# Designing a minibinder against YbeY

An aspartate lies on a strand of the target, a negative charge right beside a patch of aromatic and aliphatic side chains. The target is endoribonuclease YbeY from Alphaproteobacteria, and the binder is a helical miniprotein of 73 residues. All structures and binding outcomes here are predictions, with no measured affinities behind them.

Target sequence: MIDLFFDDISKFKKTEVTKLIRTSIDVGIEEMQFKKKYYLSIFVTNDINMKKINFKYRKKNKTTNVLSFPQNEIRPVGKSSLTILGDIVISLEKIYEESLDQGKQFYNHLSHMIIHSLLHLLGYNHDTKKNFEIMKKKEITILSKMSISSPYK

Starting binder: MRPLRLSASYTPAEWGDQILIHLRPARFMENAPENKASIIRNAREQFERHRAAGLLSEEKARLIERTIELLAQ

Predicted structure:
């Protein structure tokens, strides 16, 4: 189950963003062969709120494109009938700015950021060169299933 | 915003999970303190109601209490 929560995103189309987020997660979950019943929350916000979130949880007084909060971060541990993957926080403004700066289609860059965050929630990371290459390969494979070319060139 | 949904067919663990799920967005409402407070208040009300009726597992009840405490600071 995927819950989406929206802050003020007035210049972006909520219905199109919703569709893209759900498709990206569904394709990613299927490609990663995650068979368990799961819960995931996605908080779609703006740069002002993202800056506050990033400072609160990461001590960085700046906006960013995405933040991933795995289930085990800063919360009590307990048994659940669902596999709770965690939370993803997204700044559409930052992703849009990055897409312009990098010459990428906005929705392609957004899909990449969502899939990147999902893989982090599934236990992938980029703390080493080996782990980065593994995660990168998974991202490329999932994006190709959505007819999106590799963002790595 | 997802409304809190509780069903008579839920197990005690599932009741707890629904309350916890309802609380998750409050962690990110840095620009909406009234919405955050409303989420916490509704969750506290449903928690106390279902706990008093014996409809929550002890493990989920402890987790919900801790989560509310952390969010309410």

At the start, binder helix 1 sets Arg24 and Arg27 against that aspartate, target Asp87. Binder Pro25 rests on target Phe5, and binder Phe28 sits among target Phe43, Ile53, Tyr57, Phe69, Asp87 and Val89. Each candidate is made from the running best and compared with it.

## Helix 3 and the region around the end of helix 1

T67V leaves predicted affinity about the same. Neither threonine nor valine makes a lasting target contact from this helix 3 position, and the starting design remains the running best.

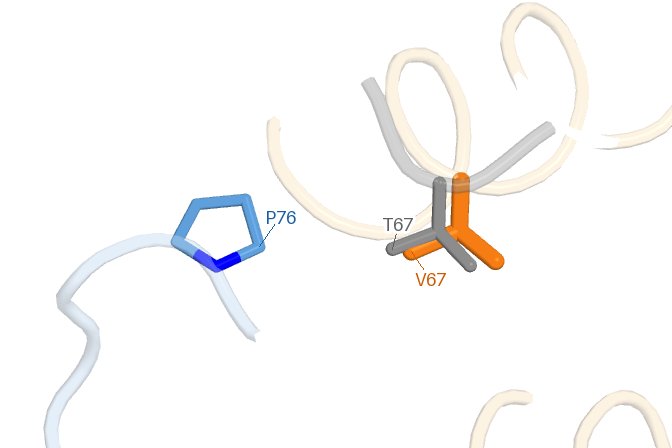
T67V near target Pro76, with the old side chain in gray, the new one in orange and target residues in blue. Dashes in these pictures mark polar contacts in a single prediction; some don't hold up in repeat predictions, and the text doesn't count them.

With E30P, predicted affinity decreases. Binder Glu30, in the loop after helix 1, has a salt bridge to target Lys56, a contact with target Lys52 and a backbone hydrogen bond to target Asn49. Proline lacks both the charge and the backbone NH, either of which may matter, but this candidate cannot be placed reliably on the target.

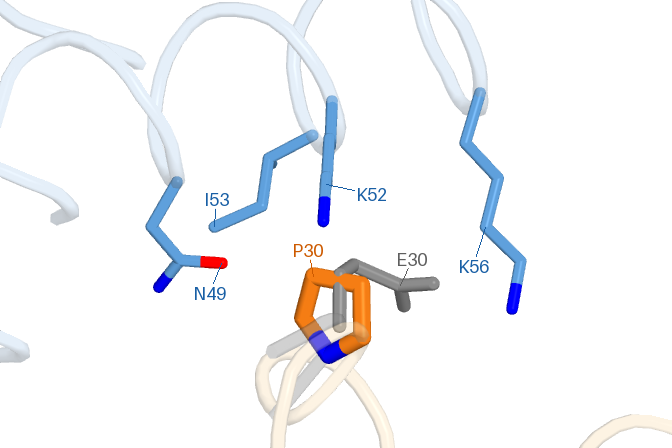
E30P with target Asn49, Lys52, Ile53 and Lys56.

P25A comes out far behind in the prediction. The binder's proline ring lies against target Phe5, whereas the alanine version has no dependable docked position. Lost ring contact or a looser backbone could be responsible.

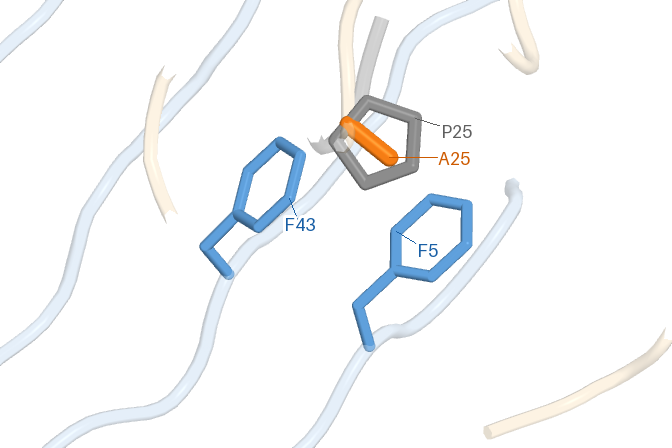
P25A with target Phe5 and Phe43.

## Helix 3 and the target's long loop

L63P+L71Y is expected to be a stronger binder and becomes the running best. Neither helix 3 leucine holds a steady contact, but binder Pro63 now rests on target Pro76, and binder Tyr71 hydrogen-bonds to target Glu73. Elsewhere, binder Asp17 gains a salt bridge to target Arg75. Engaging this target loop plausibly helps, though the candidate cannot separate its two changes.

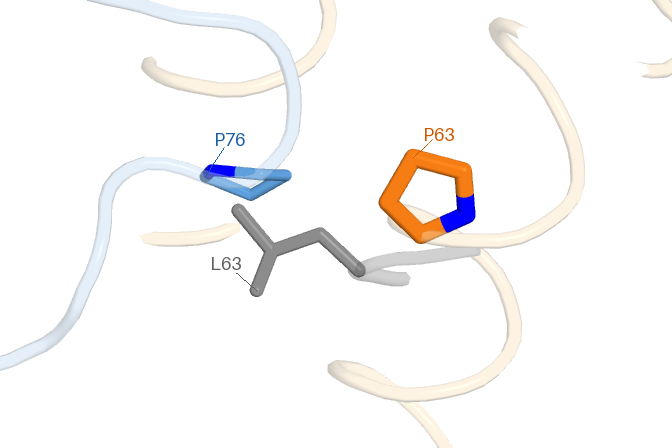
L63P beside target Pro76, with the old binder laid onto the new pose.

## Helix 1 against the strands and loop

Predicted affinity decreases sharply with R24H. Binder Arg24 forms salt bridges to target Glu73 and Asp87, lies against target Gln71 and hydrogen-bonds to the backbone of target Phe69. Histidine keeps contact only with target Asp87, including a hydrogen bond. Shorter and mostly neutral, it seems unable to span the acids.

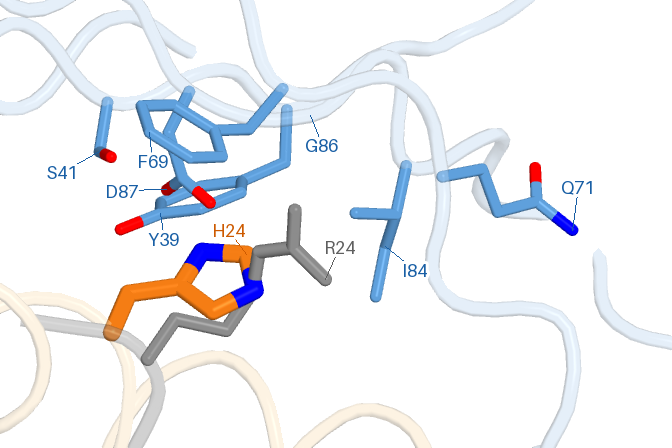
R24H with target residues including Phe69, Gln71 and Asp87.

P25Y is expected to be a much weaker binder. Tyrosine still touches target Phe5, while binder Thr67 loses target Pro76. These contacts hardly explain so large a drop.

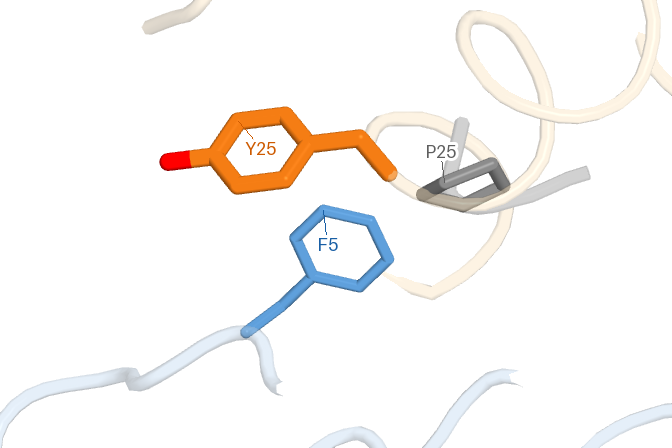
P25Y beside target Phe5.

R24Y+I64Y falls far behind in the prediction. It replaces the binder arginine that bridges target Glu73 and Asp87, along with a helix 3 isoleucine resting on target Val77. No trustworthy pose emerges. Losing the arginine is a likely cause, given R24H, but I64Y may contribute.

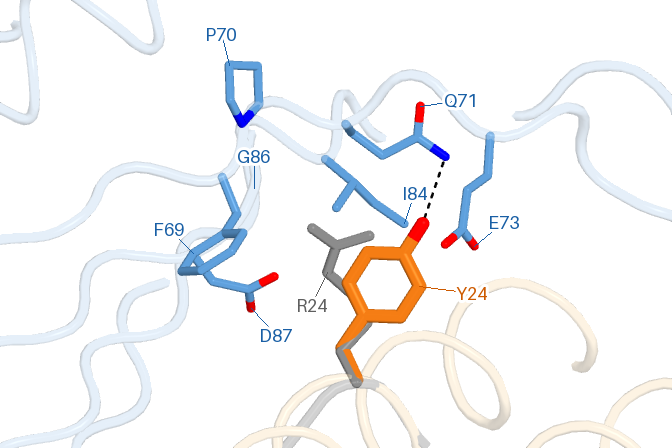
R24Y with target residues including Phe69, Glu73 and Asp87.

D17Y lowers predicted affinity. Binder Asp17 pairs with target Arg75 and hydrogen-bonds to the side chain and backbone of target Ser80. Tyrosine lies against target Ser80, Leu82 and Ile84 without those polar links, and binder helix 3 loses its contacts with target Pro76 and Val77. The added bulk appears to be a poor trade.

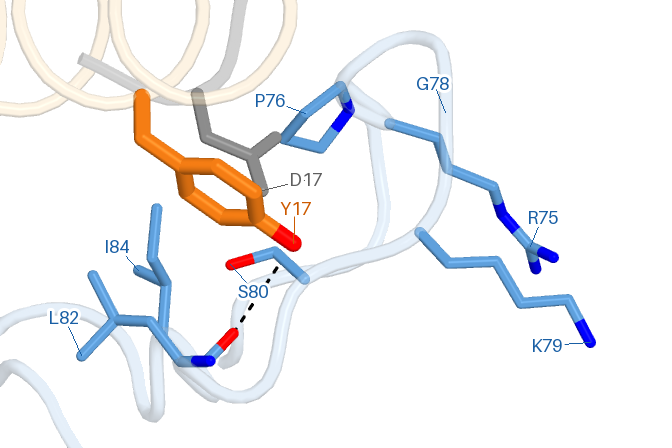
D17Y with target residues including Arg75, Ser80, Leu82 and Ile84.

## Helix 2 and the strand-facing end of helix 1

H50D comes out ahead in the prediction and joins L63P+L71Y in the running best. Neither side chain has a steady target contact from this helix 2 position. Elsewhere, binder Leu20 gains contact with target Glu73 and Ile84, and binder Ile21 gains a backbone hydrogen bond to target Tyr39, while backbone bonds to target Tyr57 and Asn49 disappear. The effect seems indirect, and the contacts do not establish its cause.

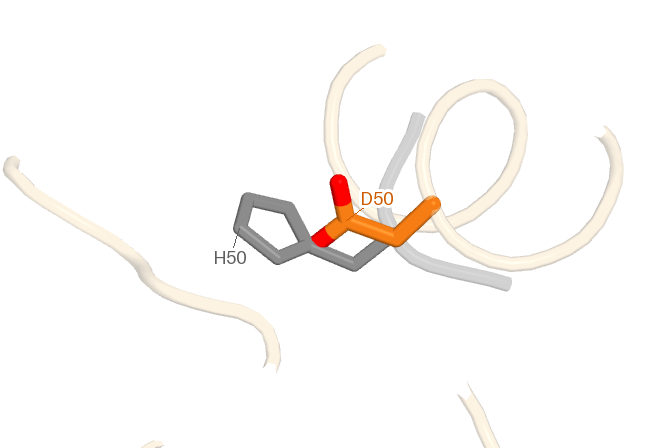
H50D, with the old binder laid onto the new pose and no target residue close enough to draw.

R27P gives what is expected to be a weaker binder. Binder Arg27 lies against target Tyr57 and forms a salt bridge to target Asp87. Proline stays on the tyrosine and adds a backbone hydrogen bond to it, but the salt bridge is gone. The binder also shifts, separating its Asp17 from target Arg75. Both the lost charge and the altered backbone may play a part.

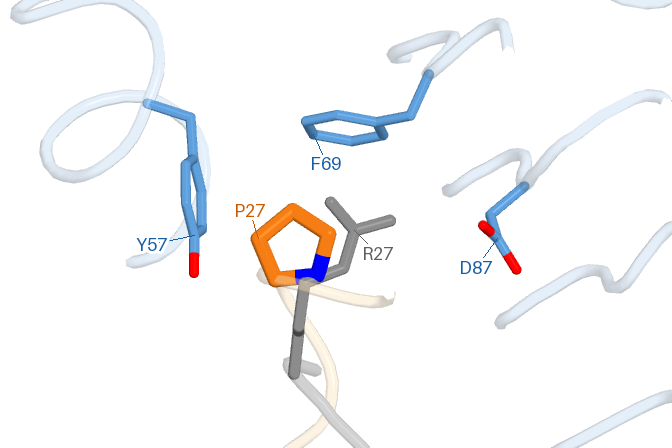
R27P with target Tyr57, Phe69 and Asp87.

For P25T+Y71R, predicted affinity decreases. Binder Thr25 touches target Phe43 as well as Phe5, and binder Arg71 keeps the tyrosine's hydrogen bond, which now goes to the backbone of target Ile74. However, binder Met1 leaves target Phe5, and binder Ile21 loses its bond to target Tyr39. Neither change can be blamed alone.

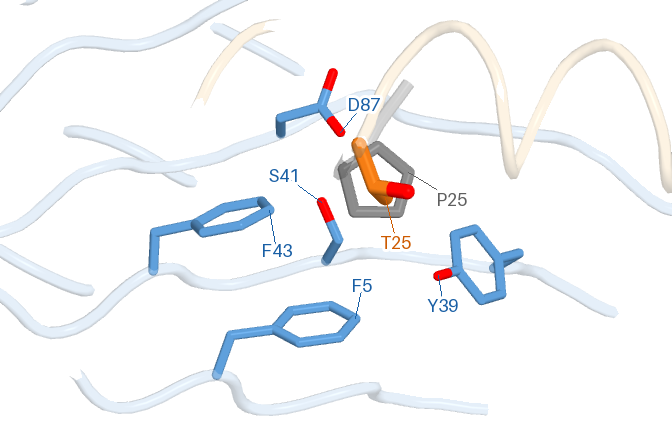
P25T with target Phe5, Tyr39, Ser41, Phe43 and Asp87.

## Helices 1 and 3 along the long loop

D17N comes out about level in the prediction and is not carried forward. Asparagine turns the salt bridge with target Arg75 into a hydrogen bond and preserves the contacts with target Ser80 and Leu82. Set beside D17Y, this suggests that a small hydrogen-bonding side chain matters more here than charge.

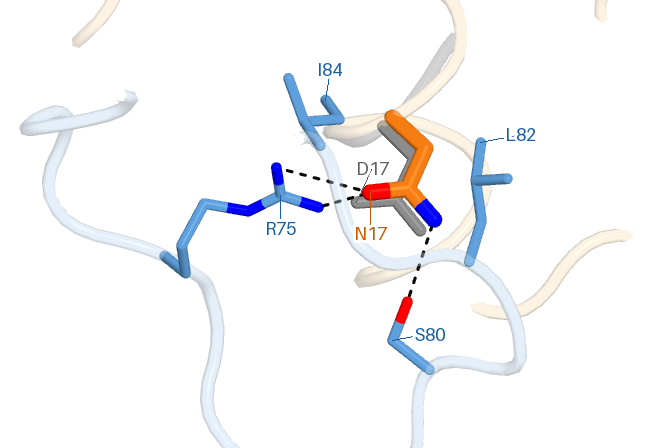
D17N with target Arg75, Ser80, Leu82 and Ile84.

On the present running best, T67V again makes little difference to predicted affinity and is not kept. Binder Thr67 now touches target Pro76, and the similarly sized valine touches target Val77 instead, apparently an even exchange.

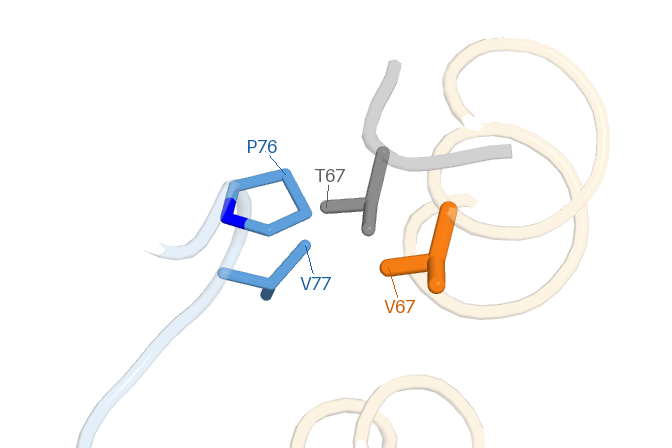
T67V with target Pro76 and Val77.

L20D brings a large decrease in predicted affinity. Binder Leu20, on helix 1, lies against target Glu73 and Ile84. Aspartate retains only the isoleucine contact, and binder Arg24 loses its salt bridge to target Glu73. A new negative charge here may repel that glutamate as well as removing nonpolar surface.

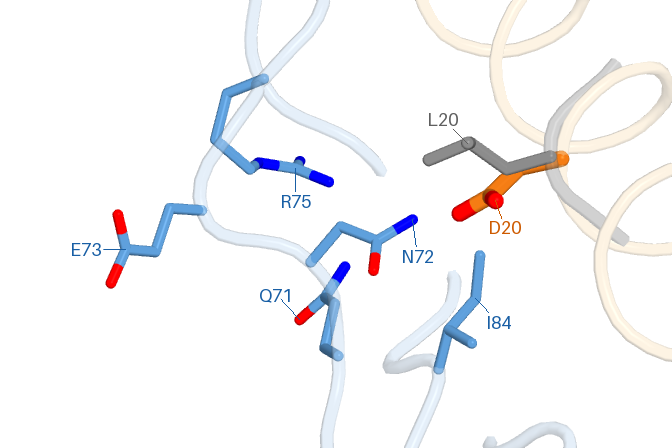
L20D with target Gln71, Asn72, Glu73, Arg75 and Ile84.

P63L, which restores the starting residue, is expected to bind about as well as the running best, so the proline stays. Binder Pro63 no longer has a stable target contact, while leucine reaches target Val77. This points toward L71Y as the source of the earlier paired gain, although H50D has since altered the background.

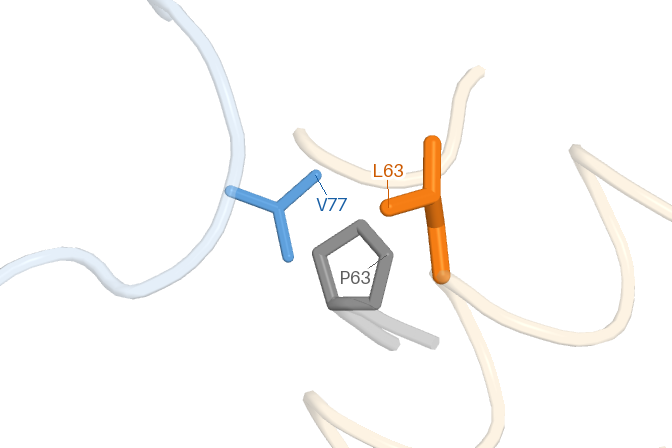
P63L beside target Val77.

## The target's aromatic patch

Predicted affinity holds roughly steady with M29R, which is not adopted. Binder Met29, in the loop after helix 1, rests on target Phe5, whereas arginine only grazes target Phe5 and Phe43. The methionine contact seems to contribute little.

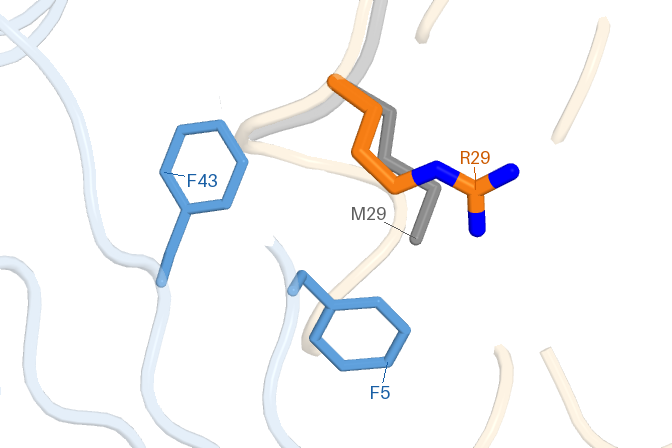
M29R with target Phe5 and Phe43.

P25W comes out behind in the prediction. Where proline touches only target Phe5, tryptophan also reaches target Asp3 and Phe43 and hydrogen-bonds to target Tyr39. Binder Ile21 loses its own bond to that tyrosine. The wider contact apparently cannot replace proline's shape or backbone restraint.

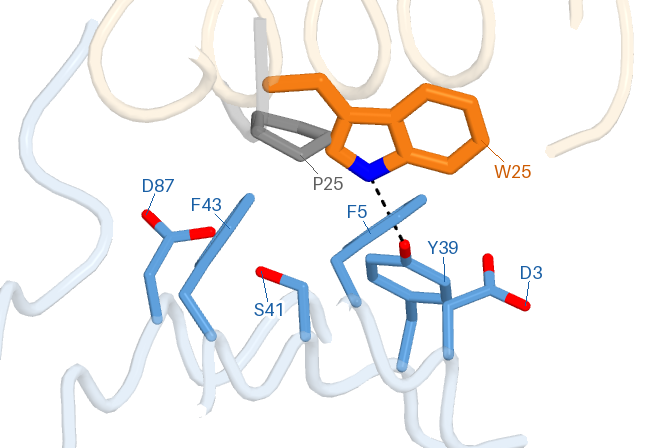
P25W with target residues including Asp3, Phe5, Tyr39 and Phe43.

P25A, made on this running best, is again expected to be a far weaker binder. Alanine still meets target Phe5, but binder Leu20 loses target Ile84, and binder Ile21 loses its bond to target Tyr39. Every candidate that replaces binder Pro25 falls behind in the prediction, whatever the new residue's size, so the proline may help set how helix 1 sits.

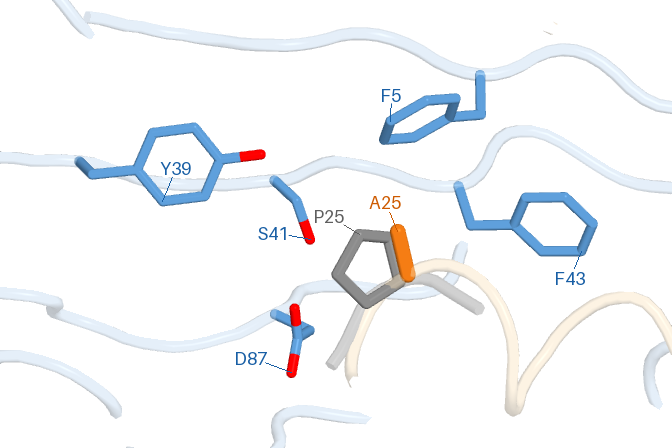
P25A with target Phe5, Tyr39, Ser41, Phe43 and Asp87.

With F28M, predicted affinity decreases steeply. Binder Phe28 fills the largely hydrophobic pocket lined by target Phe43, Ile53, Tyr57, Phe69, Asp87 and Val89. Methionine reaches only target Phe69 and Asp87, and the binder docks differently. A flexible chain probably cannot fill this space as the broad, rigid ring does.

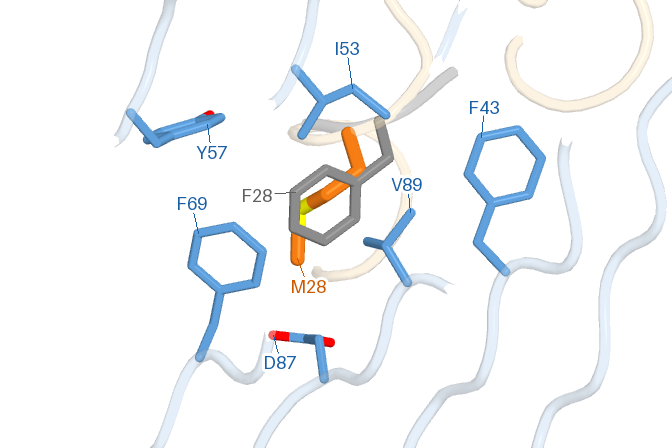
F28M with target Phe43, Ile53, Tyr57, Phe69, Asp87 and Val89.

## The whole interface

The best design overall carries H50D+L63P+L71Y. It comes out far ahead of the start in the prediction, and its interface is modelled with confidence.

Final binder: MRPLRLSASYTPAEWGDQILIHLRPARFMENAPENKASIIRNAREQFERDRAAGLLSEEKARPIERTIELYAQ

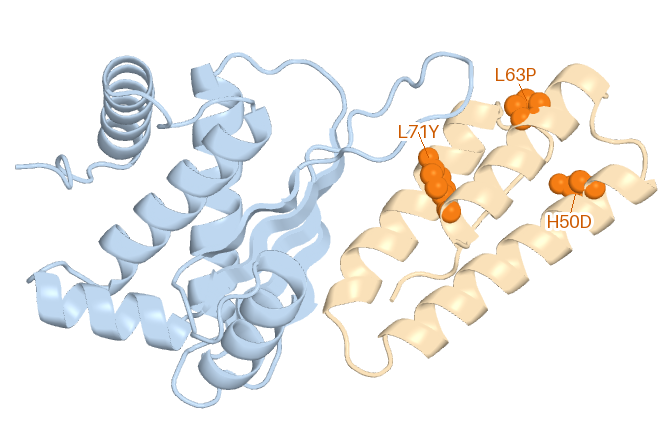
The final complex, with the target in pale blue, the binder in pale orange and side chains that differ from the start as orange spheres.

The predictions favor an interface carried by binder helix 1. Its Phe28 supplies an aromatic ring for the pocket, its Arg24 a long positive side chain between target Glu73 and Asp87, and its Pro25 a compact ring against target Phe5. They also favor nonpolar leucine at binder position 20, arginine over proline at 27, and aspartate or asparagine at 17, facing target Arg75 and Ser80.

Beyond that helix, binder Tyr71 probably helps by reaching the target's long loop, and binder Asp50 is favored without a direct contact. Binder positions 29, 63 and 67 tolerate the alternatives tried. The predictions argue against replacing binder Arg24, Pro25 or Phe28, and against giving the binder an acid at position 20, a bulky aromatic at 17, or proline at 27 or 30.